The target is a bacterial DUF559 domain-containing protein.

Target sequence: MTKNKIIPYKPYLKELARELRKNSTIAKVLLWEQIKARRLGFQFHRQVPMDNYIVDFYCHELMLAIEVDGSTHDDEEAVQLDLKRQQKLGNYGVKFLRFEDVDIKNNVENVVKYIEEYIREIE

Starting nanobody, numbered sequentially along the chain: QVQLVESGGGLVQPGGRLRLSCAASGFTSPILAMQWYRQSPGTERELVAAILLTKGITDYGDSVKGRFTISRDNAKTTVYLEMNSLKPEDTATYYCSAYTSQYLYWGRGTQVTVSS

Predicted starting complex, target first:
């Protein structure tokens, strides 16, 4: 078992994460029910502060973030800032899987199978 | 349509003061937190100040602590950045951002230039 890397974060994000957990979207609730309590063999946490950001789900042991994307945006600047966010967190060693909200709502079991397969490739 | 609109930027001398405003409109989900970021050409955006709108908890970047103050209006639709003792290194585009349960939103920015 490897020691978990600690990624620093801004203190206000701890309280923001608590608020986000209270206000979870349906897709995030559906996915959390499938991965909580080490159901995939690894401990995931929800709404995890990192640097200046919060990731939707994160496993410290795998350094794996799972993000639920909600909607398509026309805003090129927002897309570029999101790519820079992922790149910055990637510089800490964080790996990303991203899923559309609708794919989770329509078939969460397929999303979970994809996550399980990915975990087998990186563990 | 969701909008974050920054205002109050400009040219000031070192040691000067500015007050930035960011007005939020068109949000269908509650805004949980608002932030100010800044970016100089060729650099990454850095956090300047943040406020959790529900509890009023604030946080600051190390380089601005004690000089800058973030605050909110009573309606929690506008945040302010009071900038005192401005330095040339504070020169940047200042961006407002807002966290909701679904997304982190960004404004278009306002320019602050500190020059003698």
């Amino acid at each position: 078992m490897t020691k978990n890397k600690i990624i620093p974060y801004k203190p206000y994000l701890k309280e923001l994460a608590r608020e986000l957990r209270k206000n979870s979207t349906i897709a995030k609730v559906l996915l959390w029910e499938q991965i909580k309590a080490r159901r995939l063999g690894f401990q995931f946490h929800r709404q995890v502060p990192m640097d200046n950001y919060i990731v939707d789900f994160y496993c410290h042991e795998l350094m794996l973030a799972i993000e639920v994307d909600g909607s398509t945006h026309d805003d090129e600047e927002a897309v570029q800032l999101d790519l820079k966010r992922q790149q910055k967190l990637g510089n800490y060693g964080v790996k990303f899987l991203r899923f559309e909200d609708v794919d989770i709502k329509n078939n969460v079991e397929n999303v979970v199978k994809y996550i399980e397969e990915y975990i087998r490739e990186i563990e | 349509q969701v909008q974050l609109v920054e205002s109050g930027g400009g040219l000031v001398q070192p040691g000067g003061r500015l007050r930035l405003s960011c007005a939020a409109s068109g949000f269908t989900s509650p805004i949980l937190a608002m932030q100010w970021y800044r970016q100089s050409p060729g650099t990454e955006r850095e956090l300047v100040a943040a406020i959790l709108l529900t509890k009023g908890i604030t946080d600051y970047g190390d380089s601005v602590k004690g000089r800058f103050t973030i605050s909110r209006d009573n309606a929690k639709t506008t945040v302010y950045l009071e900038m005192n003792s401005l330095k040339p290194e504070d020169t940047a585009t200042y961006y407002c951002s807002a966290y909701t349960s679904q997304y982190l939103y960004w404004g278009r920015g306002t320019q602050v230039t500190v020059s003698s």

All structures and effects reported here are computer predictions, not measurements.

## Trial 1: Positions 35 and 59

The starting design, serving as the reference, was changed from Q to I at position 35 in CDR1 and D to L at position 59 in CDR2. Q35 had grazed target Y12, while D59 lay against target K10, P11 and Y12 and hydrogen-bonded to the Y12 backbone.

Relative to the reference, predicted binding deteriorated. The nanobody took a different pose, with I35 brushing target L16 and L59 against target E15 and E19. Leucine cannot hydrogen-bond through its side chain, so an anchor may have been lost, although either mutation could be responsible.

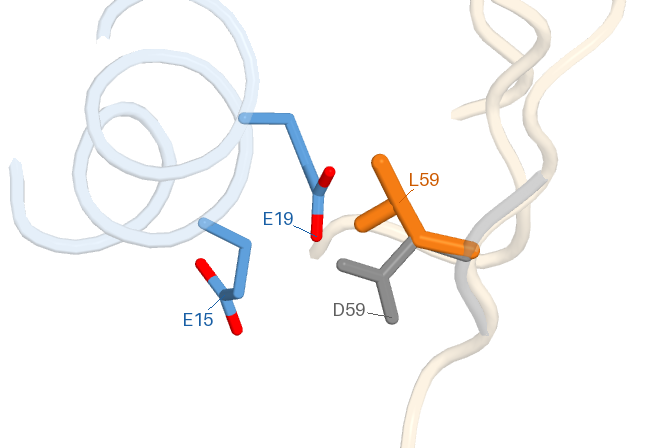
D to L at position 59 near target E15 and E19, with the old binder laid onto the new pose (old side chain gray, new orange, target residues blue). In every panel, a dashed line is a polar contact in that particular model; the description keeps to bonds found in a majority of the models.

## Trial 2: Positions 99 and 101

Two CDR3 mutations came together: Y to R at position 99 and S to N at position 101. Y99 had touched target L16 and hydrogen-bonded to the backbone of target I54. S101 had touched target N23, with a backbone hydrogen bond to target K28.

Per the model, the pair probably boosted affinity, and it entered the reference. R99 lay along target L16 and L20, despite the like charge of K28 nearby. N101 kept serine's contacts and added a hydrogen bond to the N23 backbone. These gains may have outweighed lost contacts with target N52, Y53 and I54, but neither mutation can be credited alone.

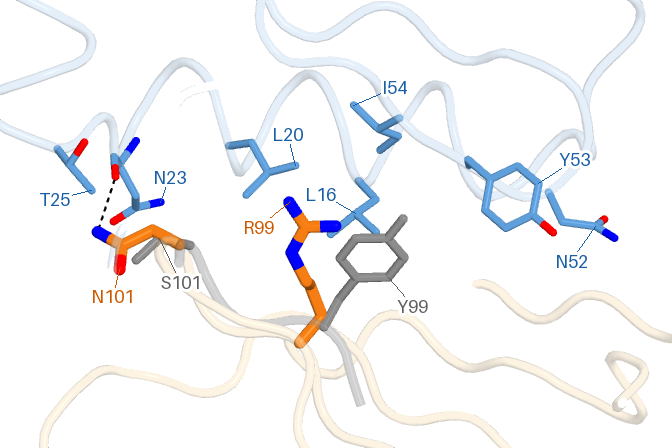
Y to R at position 99 and S to N at position 101, with target L16, L20, N23, T25, N52, Y53 and I54.

## Trial 3: Position 54

The mutation was T to R at position 54 in CDR2, where threonine had only skimmed target E19.

With arginine introduced, predicted binding improved, and this variant became the reference. R54 formed a salt bridge with E19. It also approached the like-charged target K22, while binder K55 no longer did. A long, positive side chain probably suited the acidic E19 better than a short, neutral one.

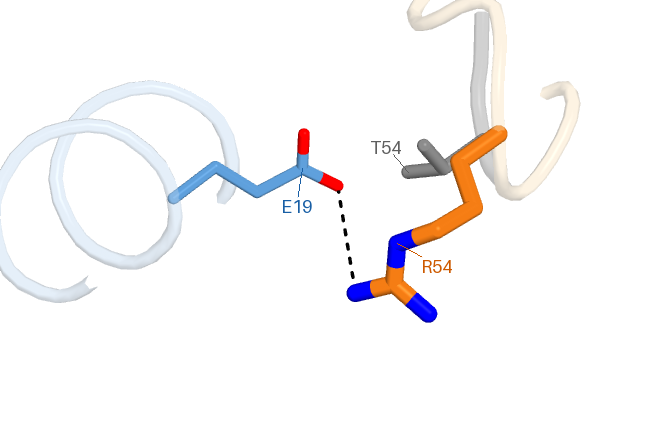
T to R at position 54, with target E19.

## Trial 4: Positions 52 and 101

This trial combined L to F at position 52 in CDR2 with N to K at position 101. L52 had rested against target E15 and L16, and N101 had touched target N23 and hydrogen-bonded to its backbone.

Against the reference, computed binding deteriorated sharply. The model could not place the nanobody reliably, leaving no contacts to interpret. A rigid ring might crowd the target helix, and lysine might not reproduce asparagine's hydrogen bond, but both ideas are conjecture.

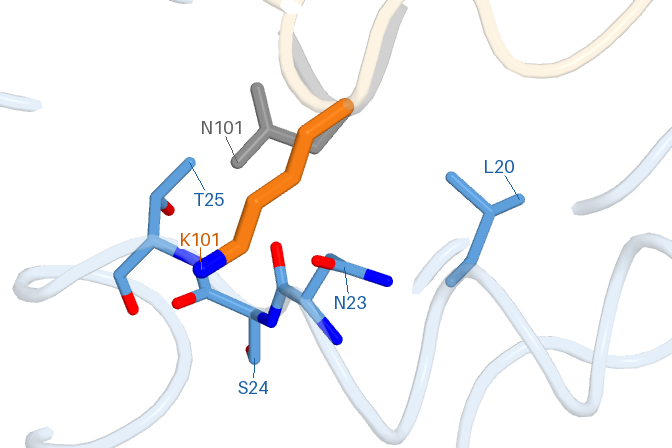
N to K at position 101, laid onto the earlier pose, with target L20, N23, S24 and T25.

## Trial 5: Positions 59 and 99

Next came D to K at position 59 and R to A at position 99. D59 had held target Y12 through side-by-side contact and the hydrogen bond to its backbone, while R99 had covered target L16 and L20.

The model suggested that the pair greatly lowered affinity, and it gave no trustworthy pose. Lysine cannot accept a hydrogen bond as aspartate does, and alanine lacks arginine's reach, so two separate holds may have gone at once.

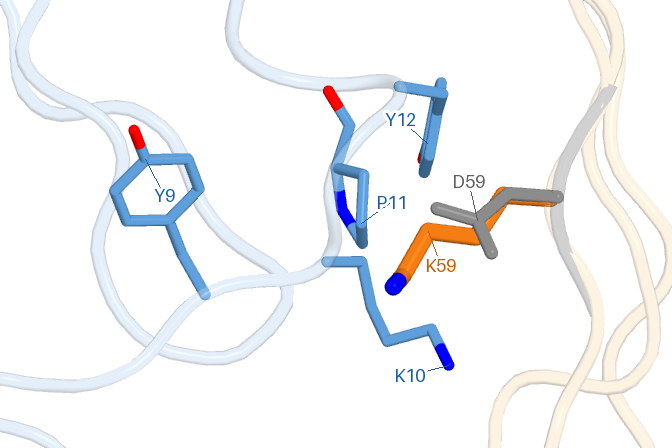
D to K at position 59, laid onto the earlier pose, with target Y9, K10, P11 and Y12.

## Trial 6: Positions 33 and 54

The mutations were A to P at position 33 in CDR1 and R to A at position 54. A33 had sat against target L16, and R54 had paired with target E19.

When both were introduced, predicted binding was much weakened. P33 still touched L16, but A54 made no lasting contact. Binder L32, L47 and D59 also lost interactions with target L16, K10 and Y12, respectively. Proline restricts the backbone and may have disturbed the loop, though its effect cannot be separated from the loss of charge.

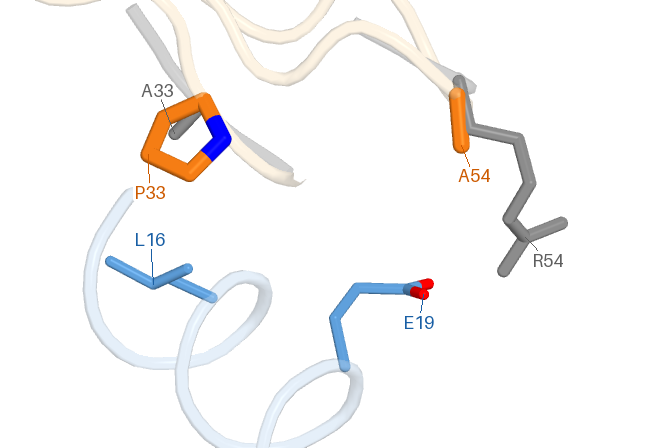
A to P at position 33 and R to A at position 54, with target L16 and E19.

## Trial 7: Positions 54 and 59

Here R to F at position 54 accompanied D to N at position 59. The old residues had supplied the salt bridge to target E19 and the hydrogen bond to the backbone of target Y12.

Compared with the reference, modelled binding fell steeply. F54 found no stable partner, and N59 touched Y12 without the hydrogen bond. Binder L47 and Y60 lost their hold on target K10. Asparagine resembles aspartate in shape, so charge may matter here, although the mutation at 54 clouds that inference.

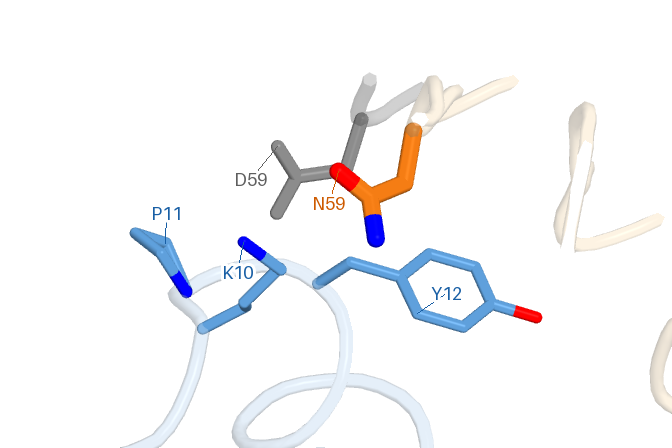
D to N at position 59, with target K10, P11 and Y12.

## Trial 8: Positions 52 and 100

This variant carried L to H at position 52 and T to F at position 100 in CDR3. L52 had leaned on target E15 and L16, while T100 had made only glancing contact with target L20.

According to the model, affinity probably dropped a long way. No dependable pose emerged, so contacts cannot explain the result. A polar ring may be a poor substitute for leucine beside L16, or phenylalanine may be too bulky for position 100.

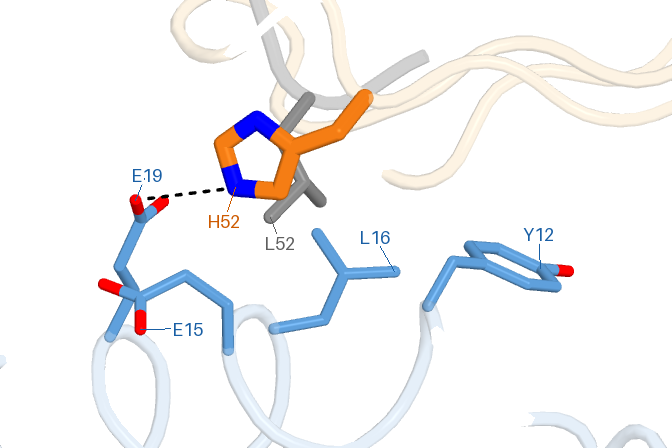
L to H at position 52, laid onto the earlier pose, with target Y12, E15, L16 and E19.

## Trial 9: Position 32

The single mutation was L to I at position 32 in CDR1. Leucine had spanned target L16, E19 and L20.

With isoleucine in place, predicted binding was greatly weakened. I32 touched target E19 and N23 but neither leucine, and the neighbouring binder A33 also came away from L16. Isoleucine is the same size as leucine but branches nearer the backbone, which probably left this hydrophobic patch poorly covered.

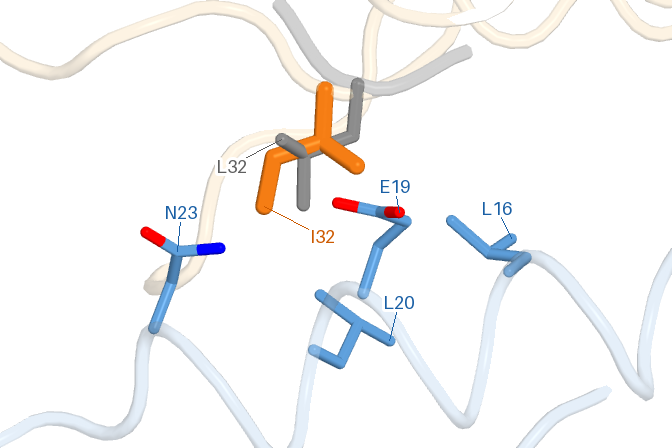
L to I at position 32, with target L16, E19, L20 and N23.

## Trial 10: Positions 33 and 99

The trial paired A to L at position 33 with R to Y at position 99, restoring the starting residue there. Both old side chains had touched target L16, and R99 had also reached target L20.

Relative to the reference, predicted binding deteriorated severely. L33 touched target Y12 and L16, Y99 kept only L20, and binder D59 lost its hydrogen bond to Y12. The larger residue at 33 may have pushed the surfaces apart, though the reversion could also have contributed.

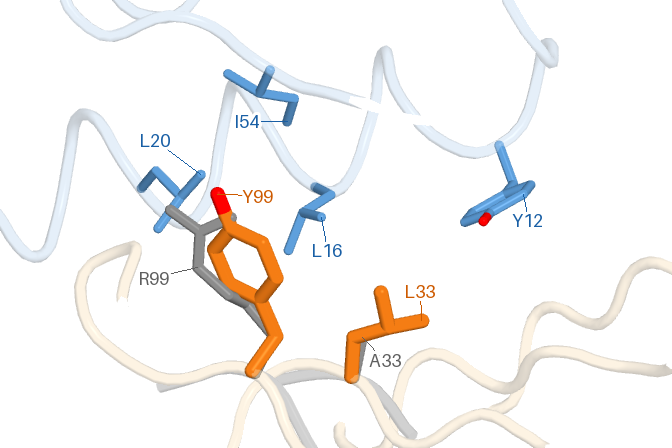
A to L at position 33 and R to Y at position 99, with target Y12, L16, L20 and I54.

## Trial 11: Position 100

The mutation was T to W at position 100, where threonine had just brushed target L20.

Per the model, this probably lowered affinity substantially. W100 made no persistent contact. Binder Q102 gained hydrogen bonds to target N23 and K28, but binder N101 lost N23 and binder L32 lost target E19. The large ring seems to have rearranged CDR3 without contributing any contact itself.

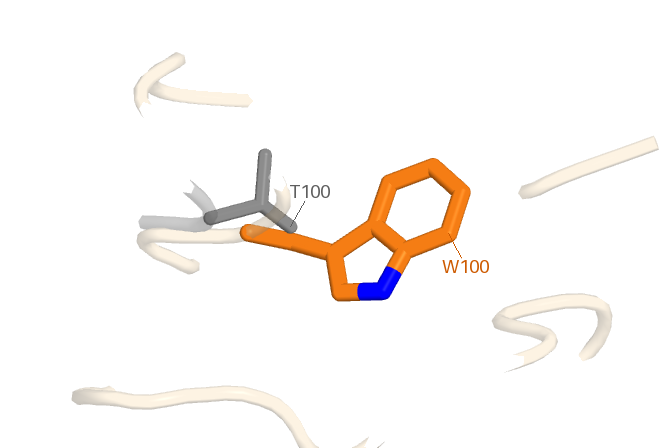
T to W at position 100, with no target residue close enough to be drawn.

## Trial 12: Position 59

This trial made only D to Y at position 59. Aspartate had touched target Y12 and hydrogen-bonded to its backbone.

When tyrosine was introduced, computed binding was weakened. Y59 lay against target Y12 and E15 without the hydrogen bond, while binder L32 and A33 both left target L16. This lone mutation suggests that aromatic contact does not make up for aspartate's precise polar anchor.

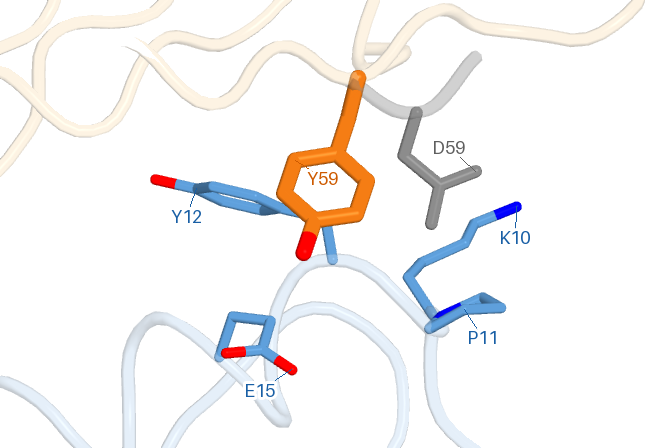
D to Y at position 59, with target K10, P11, Y12 and E15.

## Trial 13: Position 54

The mutation was R to K at position 54. Arginine had formed a salt bridge with target E19, close to target K22.

Predicted binding remained about the same, and the reference kept arginine. K54 only grazed E19. The earlier gain over threonine therefore may have owed more to having a positive charge nearby than to one particular salt bridge.

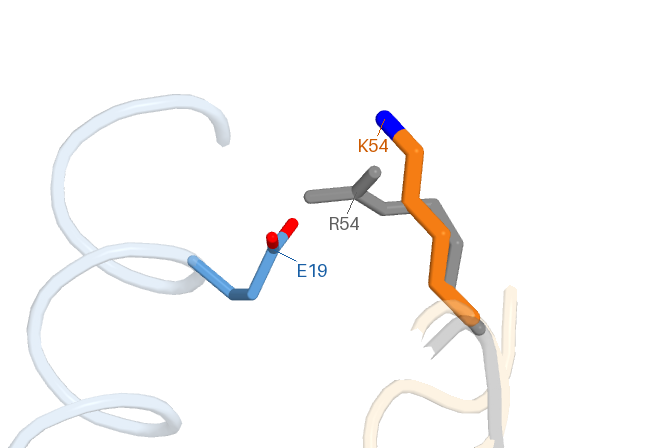
R to K at position 54, with target E19.

## Trial 14: Positions 52 and 59

Here L to I at position 52 joined D to K at position 59. L52 had contacted target E15 and L16, and D59 had been hydrogen-bonded to the backbone of target Y12.

The model indicated a large loss of affinity, with a shifted pose. I52 spread across target Y12, E15, L16 and E19, while K59 touched Y12 without the bond. Binder L32 and A33 lost L16, and framework R45 lost its salt bridge to target E77. Broader contact at one position apparently did not offset losses elsewhere, whichever mutation caused them.

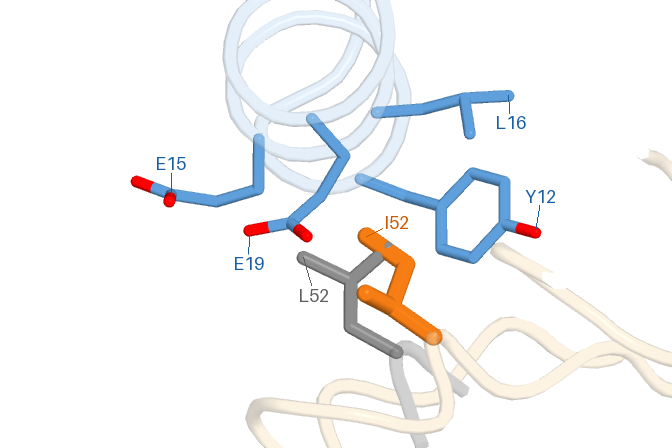
L to I at position 52, with target Y12, E15, L16 and E19.

## Trial 15: Positions 32 and 103

The mutations were L to F at position 32 and Y to A at position 103 in CDR3. L32 had covered target L16, E19 and L20, and Y103 had touched target T72.

With both introduced, predicted binding improved, making this the new reference. F32 lay against target E19, L20 and N23, while A103 had no regular contact. Binder N101 gained target T25, and binder R54 lost its salt bridge. Unlike isoleucine, phenylalanine kept L20 and left binder A33 on L16, which may explain why it fitted. Removing the tyrosine could also have helped.

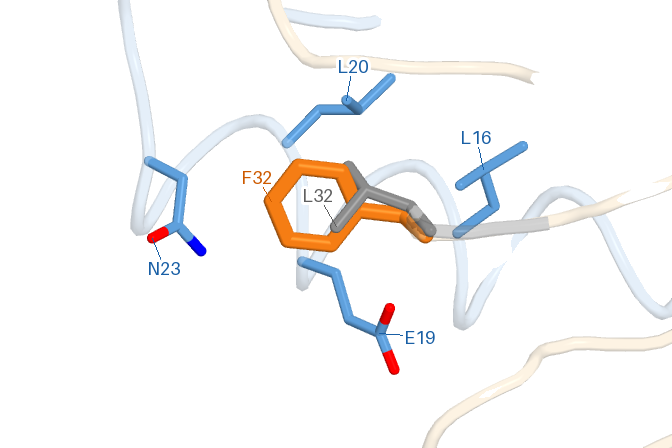
L to F at position 32, with target L16, E19, L20 and N23.

## Trial 16: Positions 33 and 99

This variant had A to Y at position 33 and R to F at position 99. Both old residues had touched target L16, with R99 near target K28.

Relative to the reference, predicted binding deteriorated drastically, and the model settled on no reliable pose. Two rings may have overcrowded the space around L16, but there were no contacts to confirm this.

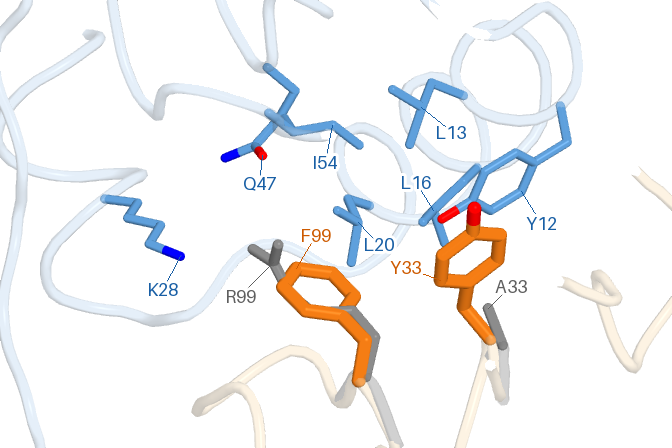
A to Y at position 33 and R to F at position 99, laid onto the earlier pose, with target Y12, L13, L16, L20, K28, Q47 and I54.

## What the target wants

The best design came from trial 15 and carried the new residues F32, R54, R99, N101 and A103. It had a confidently modelled interface and far better predicted binding than the start.

Final sequence: QVQLVESGGGLVQPGGRLRLSCAASGFTSPIFAMQWYRQSPGTERELVAAILLRKGITDYGDSVKGRFTISRDNAKTTVYLEMNSLKPEDTATYYCSARTNQALYWGRGTQVTVSS

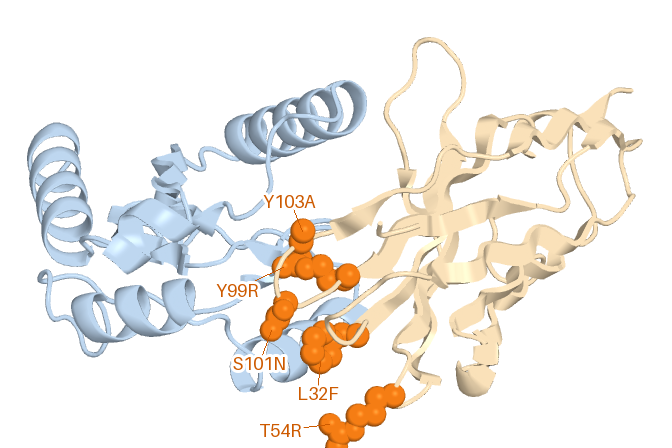
The final complex, with the target pale blue, the binder pale orange and side chains differing from the start as orange spheres.

The predictions favor a close fit along the target's helical surface from Y12 to L20. On the binder, that means phenylalanine or leucine at 32 reaching target L20, with a small alanine at 33, leucine at 52 and the long arginine at 99 around target L16. Positions 33, 52 and 99 were only changed in pairs, so their individual preferences are less certain.

Polar contacts flank this patch. The predictions favor binder D59 hydrogen-bonding to the backbone of target Y12, binder N101 to the backbone of target N23, and arginine or lysine at 54 near target E19. Binder position 103 needed no large side chain alongside F32. Other binder contacts were present but never tested by mutation, including K55 with target E15, R45 with target E77, L47 with target K10 and W106 with target L81.

The predictions argue against isoleucine at 32, tryptophan at 100 and tyrosine at 59. More tentatively, they disfavor any other replacement of D59, proline or bulk at 33, and rings at 52. New contacts were generally a poor trade when they came with the loss of the Y12 hydrogen bond or of A33's contact with target L16.